# Shaping an antibody against prefoldin subunit 5

How does an antibody grip a surface where oily side chains sit among charged and polar ones? This mostly helical site on Arabidopsis prefoldin subunit 5 (PFD5) posed that problem: covering hydrophobic residues generally pays, but burying their polar neighbors without partners is costly.

Target sequence: MASSSSRGEMEKMGIDQLKALKEQADLEVNLLQDSLNNIRTATVRLDAAAAALNDLSLRPQGKKMLVPLTASLYVPGTLDEADKVLVDIGTGYFIEKTMDDGKDYCQRKINLLKSNFDQLFEVAAKKKSVADEAGMVLQAKVKQLTAATTS

Starting antibody Fv: VH: EVQLVESGGGLVRPGRSLRLSCTVSGFTFGDYAMSWVRQAPGKGLEWISFIRSKAYGGTTEYAASVKGRFTISRDDSKNIAYLQMNSLKTEDTAVYYCARDESYDIYWEGYFDLWGQGTTVTVSS VL: DIQMTQSPSSLSASVGDRVTITCRTSQGISSALAWYQQKPGKAPKLLIFDASSLESGVPSRFSGSGSGTVFTLTISSLQPEDFAAYYCQQFNSYPLTFGQGTRLEIK

Modelled complex:
């Protein structure tokens, strides 16, 4: 809450109250930033999965291909069911989907993540504003206290 | 054991208030969004409110039928979700379930993999 | 709000029968649909999420299909414990909404 009424309430607070308010707001901002990073990471992974599904859908069933065993070693293999994949749902579980259903799943989840990122970013920005305002009022009160004790 | 236990239901007159509690055990409550879903006698299910985890903003949503009258909250240190129900109407008579939202992760999807057994609220003159 | 309509409202069937329940939505919801089972006096239990994904511990005789506005829940060989109410629920947008339910009764 970074309104002018919020500022007036902060200015009535003592130094210890303002320190506690700022510390709590900073902790909440850090928590929200970690969550934003989690969303960004998952979006990157789903974008990569969507790209991989697109590449797989262009290959005929049964076509021979090199299957990686290590970074430097490949063996011949074949695509078993070209229209089906296992999709990581982000909880350590995989589900079986057709290639088209897998693409739709990835796109729906990507759209959710982008919307959730935008919403959470606004929440974090508001909390950051509270932390910054509390910091400014605290600094002003410390200066007043310092001036009073030297005079 | 993983479970949700609702409490605080009872018989009240219209216009009065009740607070429901949902006590959580067997999982890290702070990681999950939580919802309240109600079922009027002989009727279907109606979602009424949810609250996100603190990590995802602690934000809330409400059905139009209860918005302005009901308030959802959570106390992660006690593993309890609350539903404060003010200005109760006879239409609010139902079994009230708390439910765990699968949005433990980042998707904020509102389907419910774990339900309590419910608490009954009866609002009558 | 997205309205959810289930059909039939009630259904009688015998053990071993194949049963299909349909859920129709008032607007497209992609695959954002869940199915629940509710026995008398009990809380609902999640069966299917994302239209077709089977929840852990749910028997494989349950399956879901559909996308957009029409979805089905199928029980391939009905068992005595499957006699219950069934609900679809969309999670595409708030408010979350449920179908009116389908009662499955023993014949």
């Amino acid at each position: 809450m970074a309104s002018s009424s919020s500022r007036g309430e902060m200015e009535k607070m003592g130094i210890d109250q303002l320190k506690a308010l700022k510390e709590q707001a900073d902790l909440e901002v850090n928590l929200l930033q970690d969550s934003l990073n989690n969303i960004r990471t998952a979006t990157v992974r789903l974008d990569a999965a969507a790209a991989a599904l697109n590449d797989l859908s262009l290959r005929p069933q049964g076509k021979k291909m090199l299957v990686p065993l290590t970074a430097s070693l490949y063996v011949p293999g074949t695509l078993d069911e070209a229209d089906k994949v296992l999709v990581d749902i982000g909880t350590g579980y995989f589900i079986e989907k057709t290639m088209d259903d897998g693409k739709d799943y990835c796109q729906r989840k990507i759209n959710l993540l982008k919307s959730n990122f935008d919403q959470l970013f606004e929440v974090a920005a508001k909390k950051k504003s509270v932390a910054d305002e509390a910091g400014m009022v605290l600094q002003a009160k410390v200066k007043q206290l310092t001036a009073a004790t030297t005079s | 054991e993983v479970q949700l236990v609702e409490s605080g239901g009872g018989l009240v007159r219209p216009g009065r208030s009740l607070r429901l509690s949902c006590t959580v055990s067997g999982f890290t409550f702070g990681d999950y969004a939580m919802s309240w879903v109600r079922q009027a006698p002989g009727k279907g299910l109606e979602w009424i409110s949810f609250i996100r985890s603190k990590a995802y903003g602690g934000t809330t949503e409400y059905a139009a039928s209860v918005k302005g009258r009901f308030t959802i909250s959570r106390d992660d240190s006690k593993n309890i979700a609350y539903l404060q129900m003010n200005s109760l109407k006879t239409e609010d008579t139902a079994v009230y379930y708390c439910a765990r939202d699968e949005s433990y992760d980042i998707y904020w999807e509102g389907y419910f993999d774990l339900w309590g057994q419910g608490t009954t609220v009866t609002v009558s003159s | 709000d997205i309205q959810m309509t289930q059909s039939p409202s009630s259904l009688s069937a015998s053990v071993g029968d194949r049963v299909t329940i349909t859920c129709r939505t008032s607007q497209g919801i992609s695959s954002a649909l869940a199915w629940y089972q509710q026995k008398p006096g009990k809380a609902p239990k999640l069966l299917i999420f994302d239209a077709s994904s089977l929840e852990s511990g749910v028997p494989s005789r349950f399956s879901g299909s559909g996308s957009g506005t029409v979805f089905t829940l199928t029980i391939s060989s009905l068992q005595p414990e499957d006699f219950a109410a069934y609900y679809c629920q969309q999670f595409n947008s708030y408010p979350l909404t449920f179908g009116q339910g389908t009662r499955l009764e023993i014949k």

Antibody residues are labeled VH or VL and numbered sequentially along each chain; unlabeled residues belong to the target. All structures and binding changes here were computed, not measured.

## 1. VH 103, 105 and 111

With aspartate in place of VH Ser103, glycine in place of VH Asp105 and tryptophan in place of VH Tyr111, the predicted complex appeared about as stable as the start. Of these CDR-H3 residues, only VH Asp105 had grazed the target, at Ile89, and no replacement made steady contact. The start remained the running best.

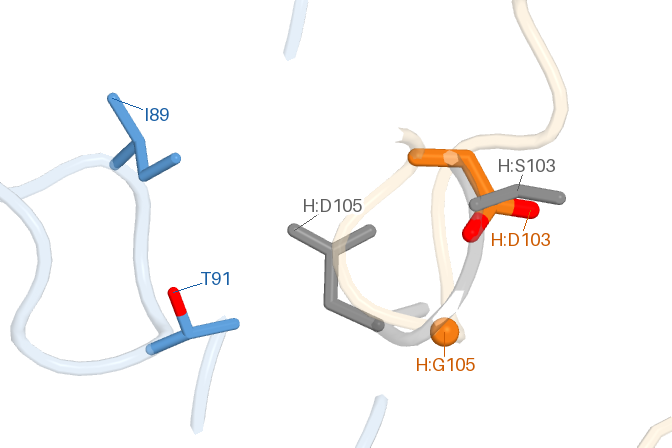
VH Ser103 to aspartate and VH Asp105 to glycine, with Ile89 and Thr91 (old side chains gray, new orange, target blue). Dashes in these pictures mark polar contacts in a single prediction; only those that persist from model to model count as bonds in the text.

## 2. VH 33, 103 and 105

With tyrosine in place of VH Ala33, plus the same VH Asp103 and VH Gly105, predicted association was disfavored relative to the running best. None of the three engaged the target, while VH Trp108 lost Leu120. VH Tyr33 was a plausible but unproven culprit, and nothing was kept.

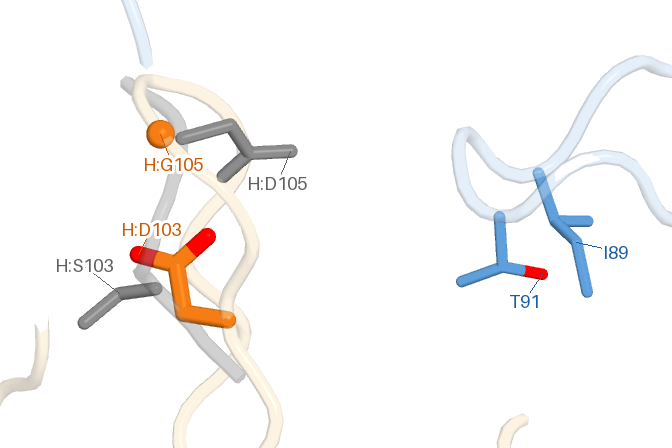
VH Ser103 to aspartate and VH Asp105 to glycine, with Ile89 and Thr91.

## 3. VH 55

With tyrosine in place of VH Ala55, predicted affinity decreased. The CDR-H2 alanine had rested against Leu31, its backbone hydrogen-bonded to Ser35. Tyrosine engaged Asn38 instead, in a shifted pose where VH Tyr56 lost Ser35 and Leu120. The ring may have been too bulky for the original niche, and alanine stayed.

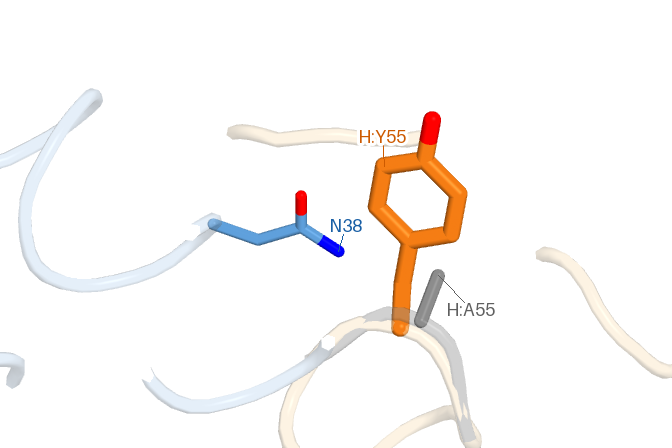
VH Ala55 to tyrosine, with Asn38 and the old binder overlaid on the new pose.

## 4. VH 55, 103 and 105

With threonine in place of VH Ala55, alongside VH Asp103 and VH Gly105, predicted affinity was neither gained nor lost. Threonine also moved to Asn38 in a shifted pose, so the shift alone could not explain tyrosine's penalty. The other two made no steady contact, and the running best stood.

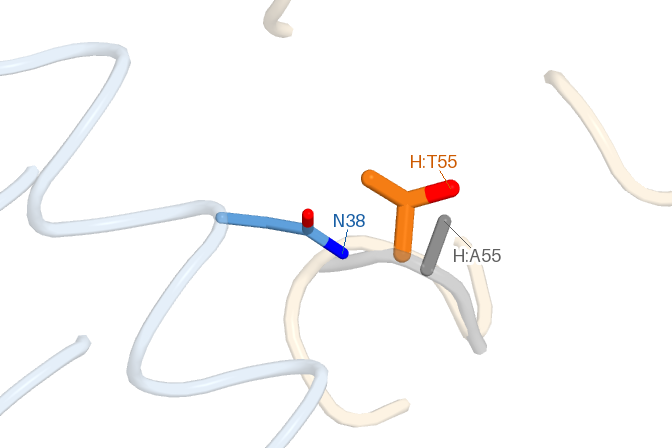
VH Ala55 to threonine, with Asn38 and the old binder overlaid on the new pose.

## 5. VH 58 and 59

With tyrosine in place of VH Gly58 and isoleucine in place of VH Thr59, the modelled hold on the target was firmer. Threonine had only brushed Val123, whereas isoleucine nestled against Gln119, Leu120 and Val123. VH Tyr58 made no steady contact. A better hydrophobic match to that helical patch seemed the likeliest explanation, though neither mutation was tested alone. This became the running best.

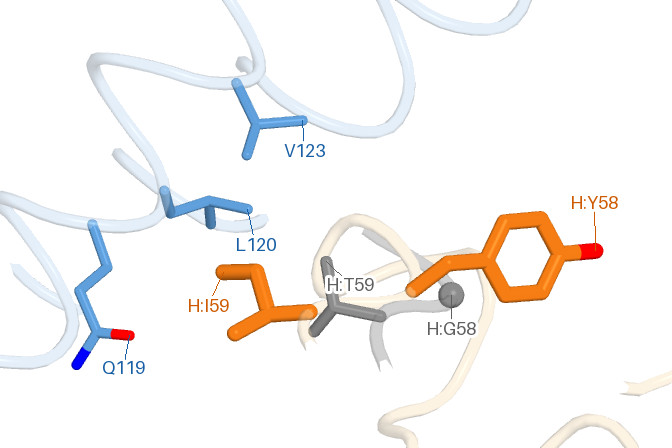
VH Gly58 to tyrosine and VH Thr59 to isoleucine, with Gln119, Leu120 and Val123.

## 6. VH 102 and VL 53

Next came arginine in place of VH Glu102 and isoleucine in place of VL Ser53. Predicted affinity was maintained. Isoleucine lay against Ile89 and Ile95, where serine had merely skimmed Ile89, and arginine just reached Tyr93. The added contact brought no net benefit, and the variant was set aside.

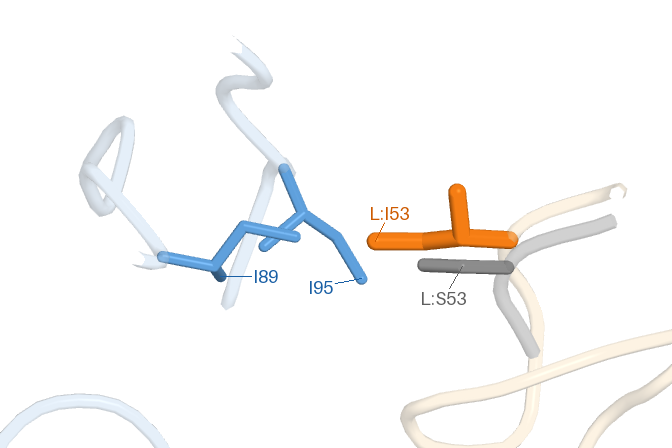
VL Ser53 to isoleucine, with Ile89 and Ile95.

## 7. VH 106, VL 32 and VL 91

Carrying phenylalanine in place of VH Ile106, tryptophan in place of VL Ala32 and glutamate in place of VL Phe91, the modelled complex appeared less stable than the running best. VH Ile106 had fitted among Asn38, Ile39, Ala42 and Leu113, with a backbone hydrogen bond to Asn116; phenylalanine only grazed Asn38. That loss probably outweighed VL Trp32 reaching Tyr105 and the VL Glu91 backbone bonding to Arg108. All three were dropped.

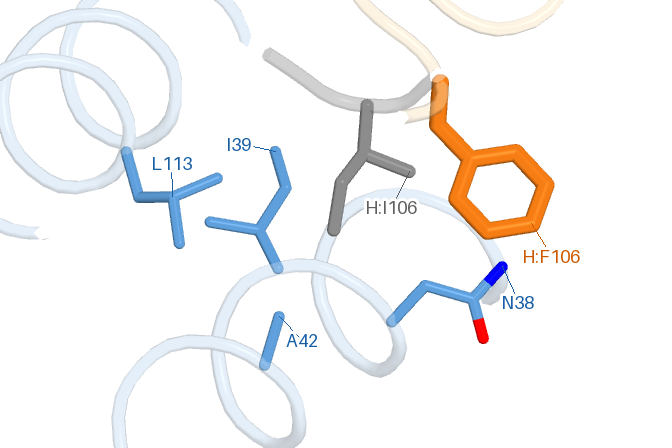
VH Ile106 to phenylalanine, with Asn38, Ile39, Ala42 and Leu113.

## 8. VL 50, 53 and 92

With glutamate in place of VL Asp50, isoleucine in place of VL Ser53 and leucine in place of VL Asn92, predicted association was on par with the running best. Glutamate kept the Arg108 salt bridge, isoleucine covered Ile89, Tyr93 and Ile95, and leucine leaned on Arg108. However, VH Ile106 and VH Tyr107 lost their backbone hydrogen bonds to Asn116, perhaps cancelling the gains. The running best stood.

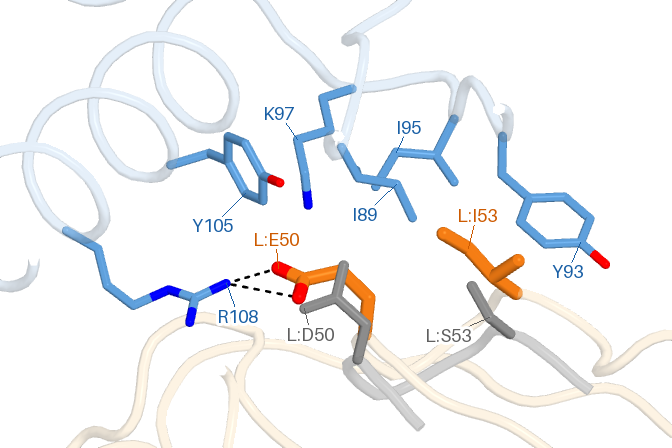
VL Asp50 to glutamate and VL Ser53 to isoleucine, with Ile89, Tyr93, Ile95, Lys97, Tyr105 and Arg108.

## 9. VH 58, 103 and 105

With glycine back in place of VH Tyr58, plus VH Asp103 and VH Gly105, predicted affinity decreased slightly. None of these positions made steady contact before or after, yet VH Lys54 and VH Ala55 lost Leu31, and VH Ile59 lost Leu120. The tyrosine, which stayed, may have supported CDR-H2 indirectly.

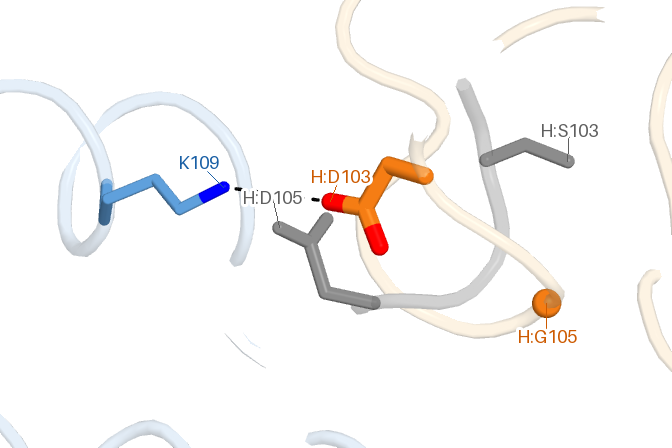
VH Ser103 to aspartate and VH Asp105 to glycine, with Lys109 and the old binder overlaid on the new pose.

## 10. VL 50 and 53

With glutamate in place of VL Asp50 and isoleucine in place of VL Ser53, a little predicted affinity was gained. The longer acid preserved the Arg108 salt bridge while reaching Tyr105, and isoleucine met hydrophobic partners in Ile89 and Ile95. The Asn116 bonds survived, suggesting that VL Leu92 had held variant 8 back. This became the running best.

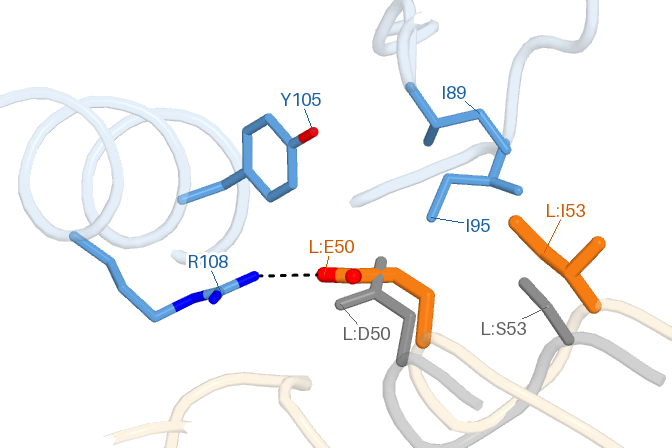
VL Asp50 to glutamate and VL Ser53 to isoleucine, with Ile89, Ile95, Tyr105 and Arg108.

## 11. VH 50 and 103

With tyrosine in place of VH Phe50 and glycine in place of VH Ser103, the computed hold was neither firmer nor looser. Neither position made steady contact before or after. CDR-H3 traded its backbone bonds to Asn116 for contacts with Ala42, Ile89 and Gly90, and the running best was unchanged.

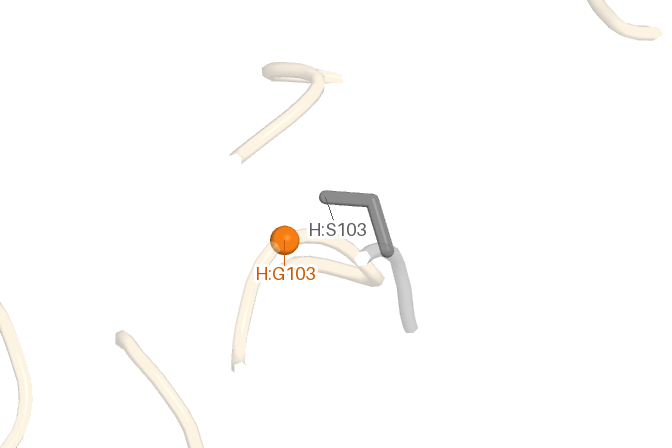
VH Ser103 to glycine, with no target residue close enough to draw.

## 12. VH 50, VH 103 and VL 92

Leucine in place of VL Asn92 joined VH Tyr50 and VH Gly103. Predicted affinity worsened. Leucine pressed against Arg108, which asparagine had only brushed, but CDR-H2 lost contacts with Leu31 and Leu120. Comparison with variant 11 again implicated leucine, and nothing was carried forward.

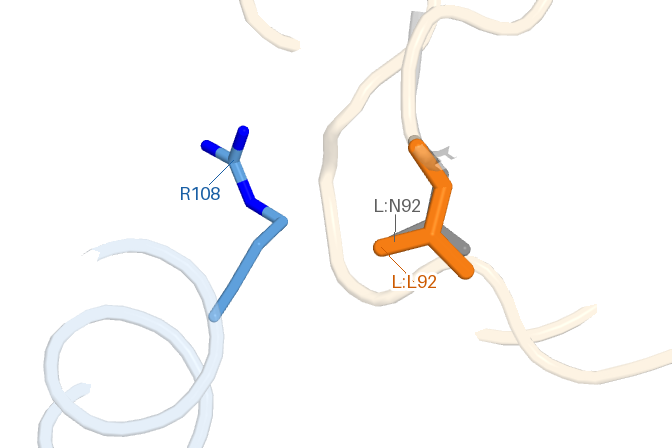
VL Asn92 to leucine, with Arg108.

## 13. VH 50, 103 and 110

Carrying aspartate in place of VH Gly110, alongside VH Tyr50 and VH Gly103, the predicted complex appeared slightly more stable than the running best. Comparison with variant 11 pointed to the aspartate, but none of the three touched the target steadily, so contacts did not explain the gain. All three were kept.

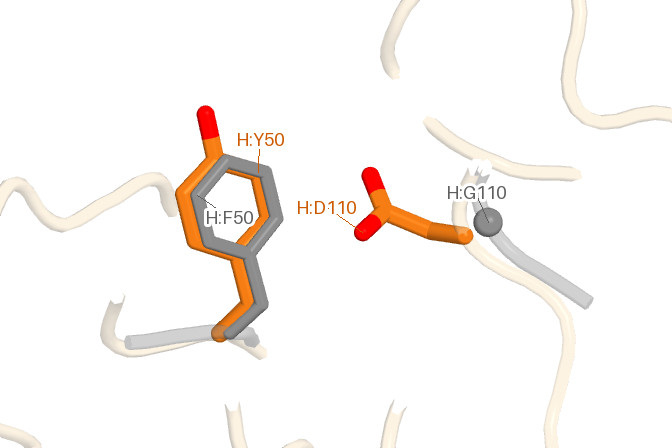
VH Phe50 to tyrosine and VH Gly110 to aspartate, with no target residue close enough to draw.

## 14. VH 55 and VL 32

With valine in place of VH Ala55 and glutamine in place of VL Ala32, predicted association was on par with the running best. Valine kept the backbone bond to Ser35 but gave up Leu31, while glutamine touched Arg108 as alanine had. Neither was adopted.

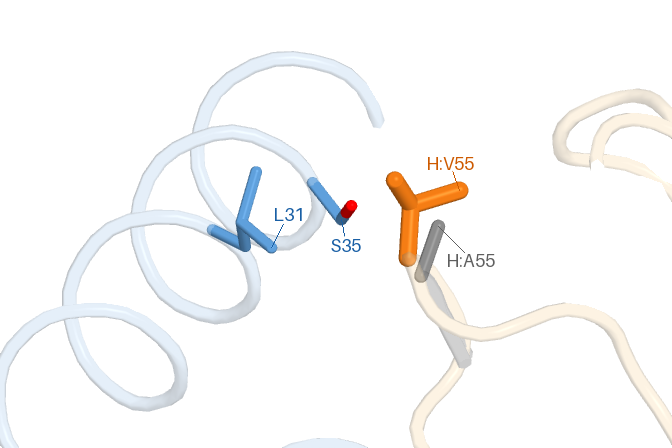
VH Ala55 to valine, with Leu31 and Ser35.

## What the target wants

Variant 13 was the overall best, predicted to bind far better than the start, with moderate confidence in its modelled interface.

Final sequence: VH: EVQLVESGGGLVRPGRSLRLSCTVSGFTFGDYAMSWVRQAPGKGLEWISYIRSKAYGYITEYAASVKGRFTISRDDSKNIAYLQMNSLKTEDTAVYYCARDEGYDIYWEDYFDLWGQGTTVTVSS VL: DIQMTQSPSSLSASVGDRVTITCRTSQGISSALAWYQQKPGKAPKLLIFEASILESGVPSRFSGSGSGTVFTLTISSLQPEDFAAYYCQQFNSYPLTFGQGTRLEIK

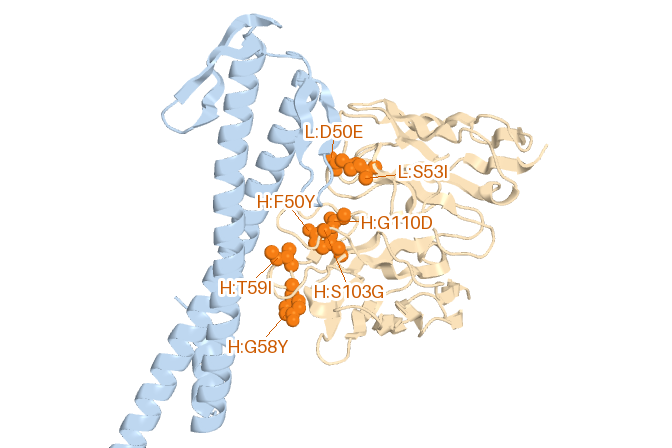
The final complex, with the target pale blue, the binder pale orange and mutated side chains as orange spheres.

The predictions favored a CDR-H3 core of aliphatic VH Ile106 and aromatic VH Tyr107, both against Leu113 with backbones bonded to Asn116. They favored acids facing the basic patch: VH Glu109 for Arg108 and Lys109, and VL Glu50 for Arg108. Gains came with branched hydrophobic residues, VH Ile59 at Leu120 and Val123 and VL Ile53 at Ile89 and Ile95, though each arrived with a partner mutation. VH Asp110 seemed to add a little without steady contact.

The predictions argued against tyrosine at VH 55, where smaller side chains were tolerated, against leucine at VL 92 and, less certainly, against phenylalanine at VH 106.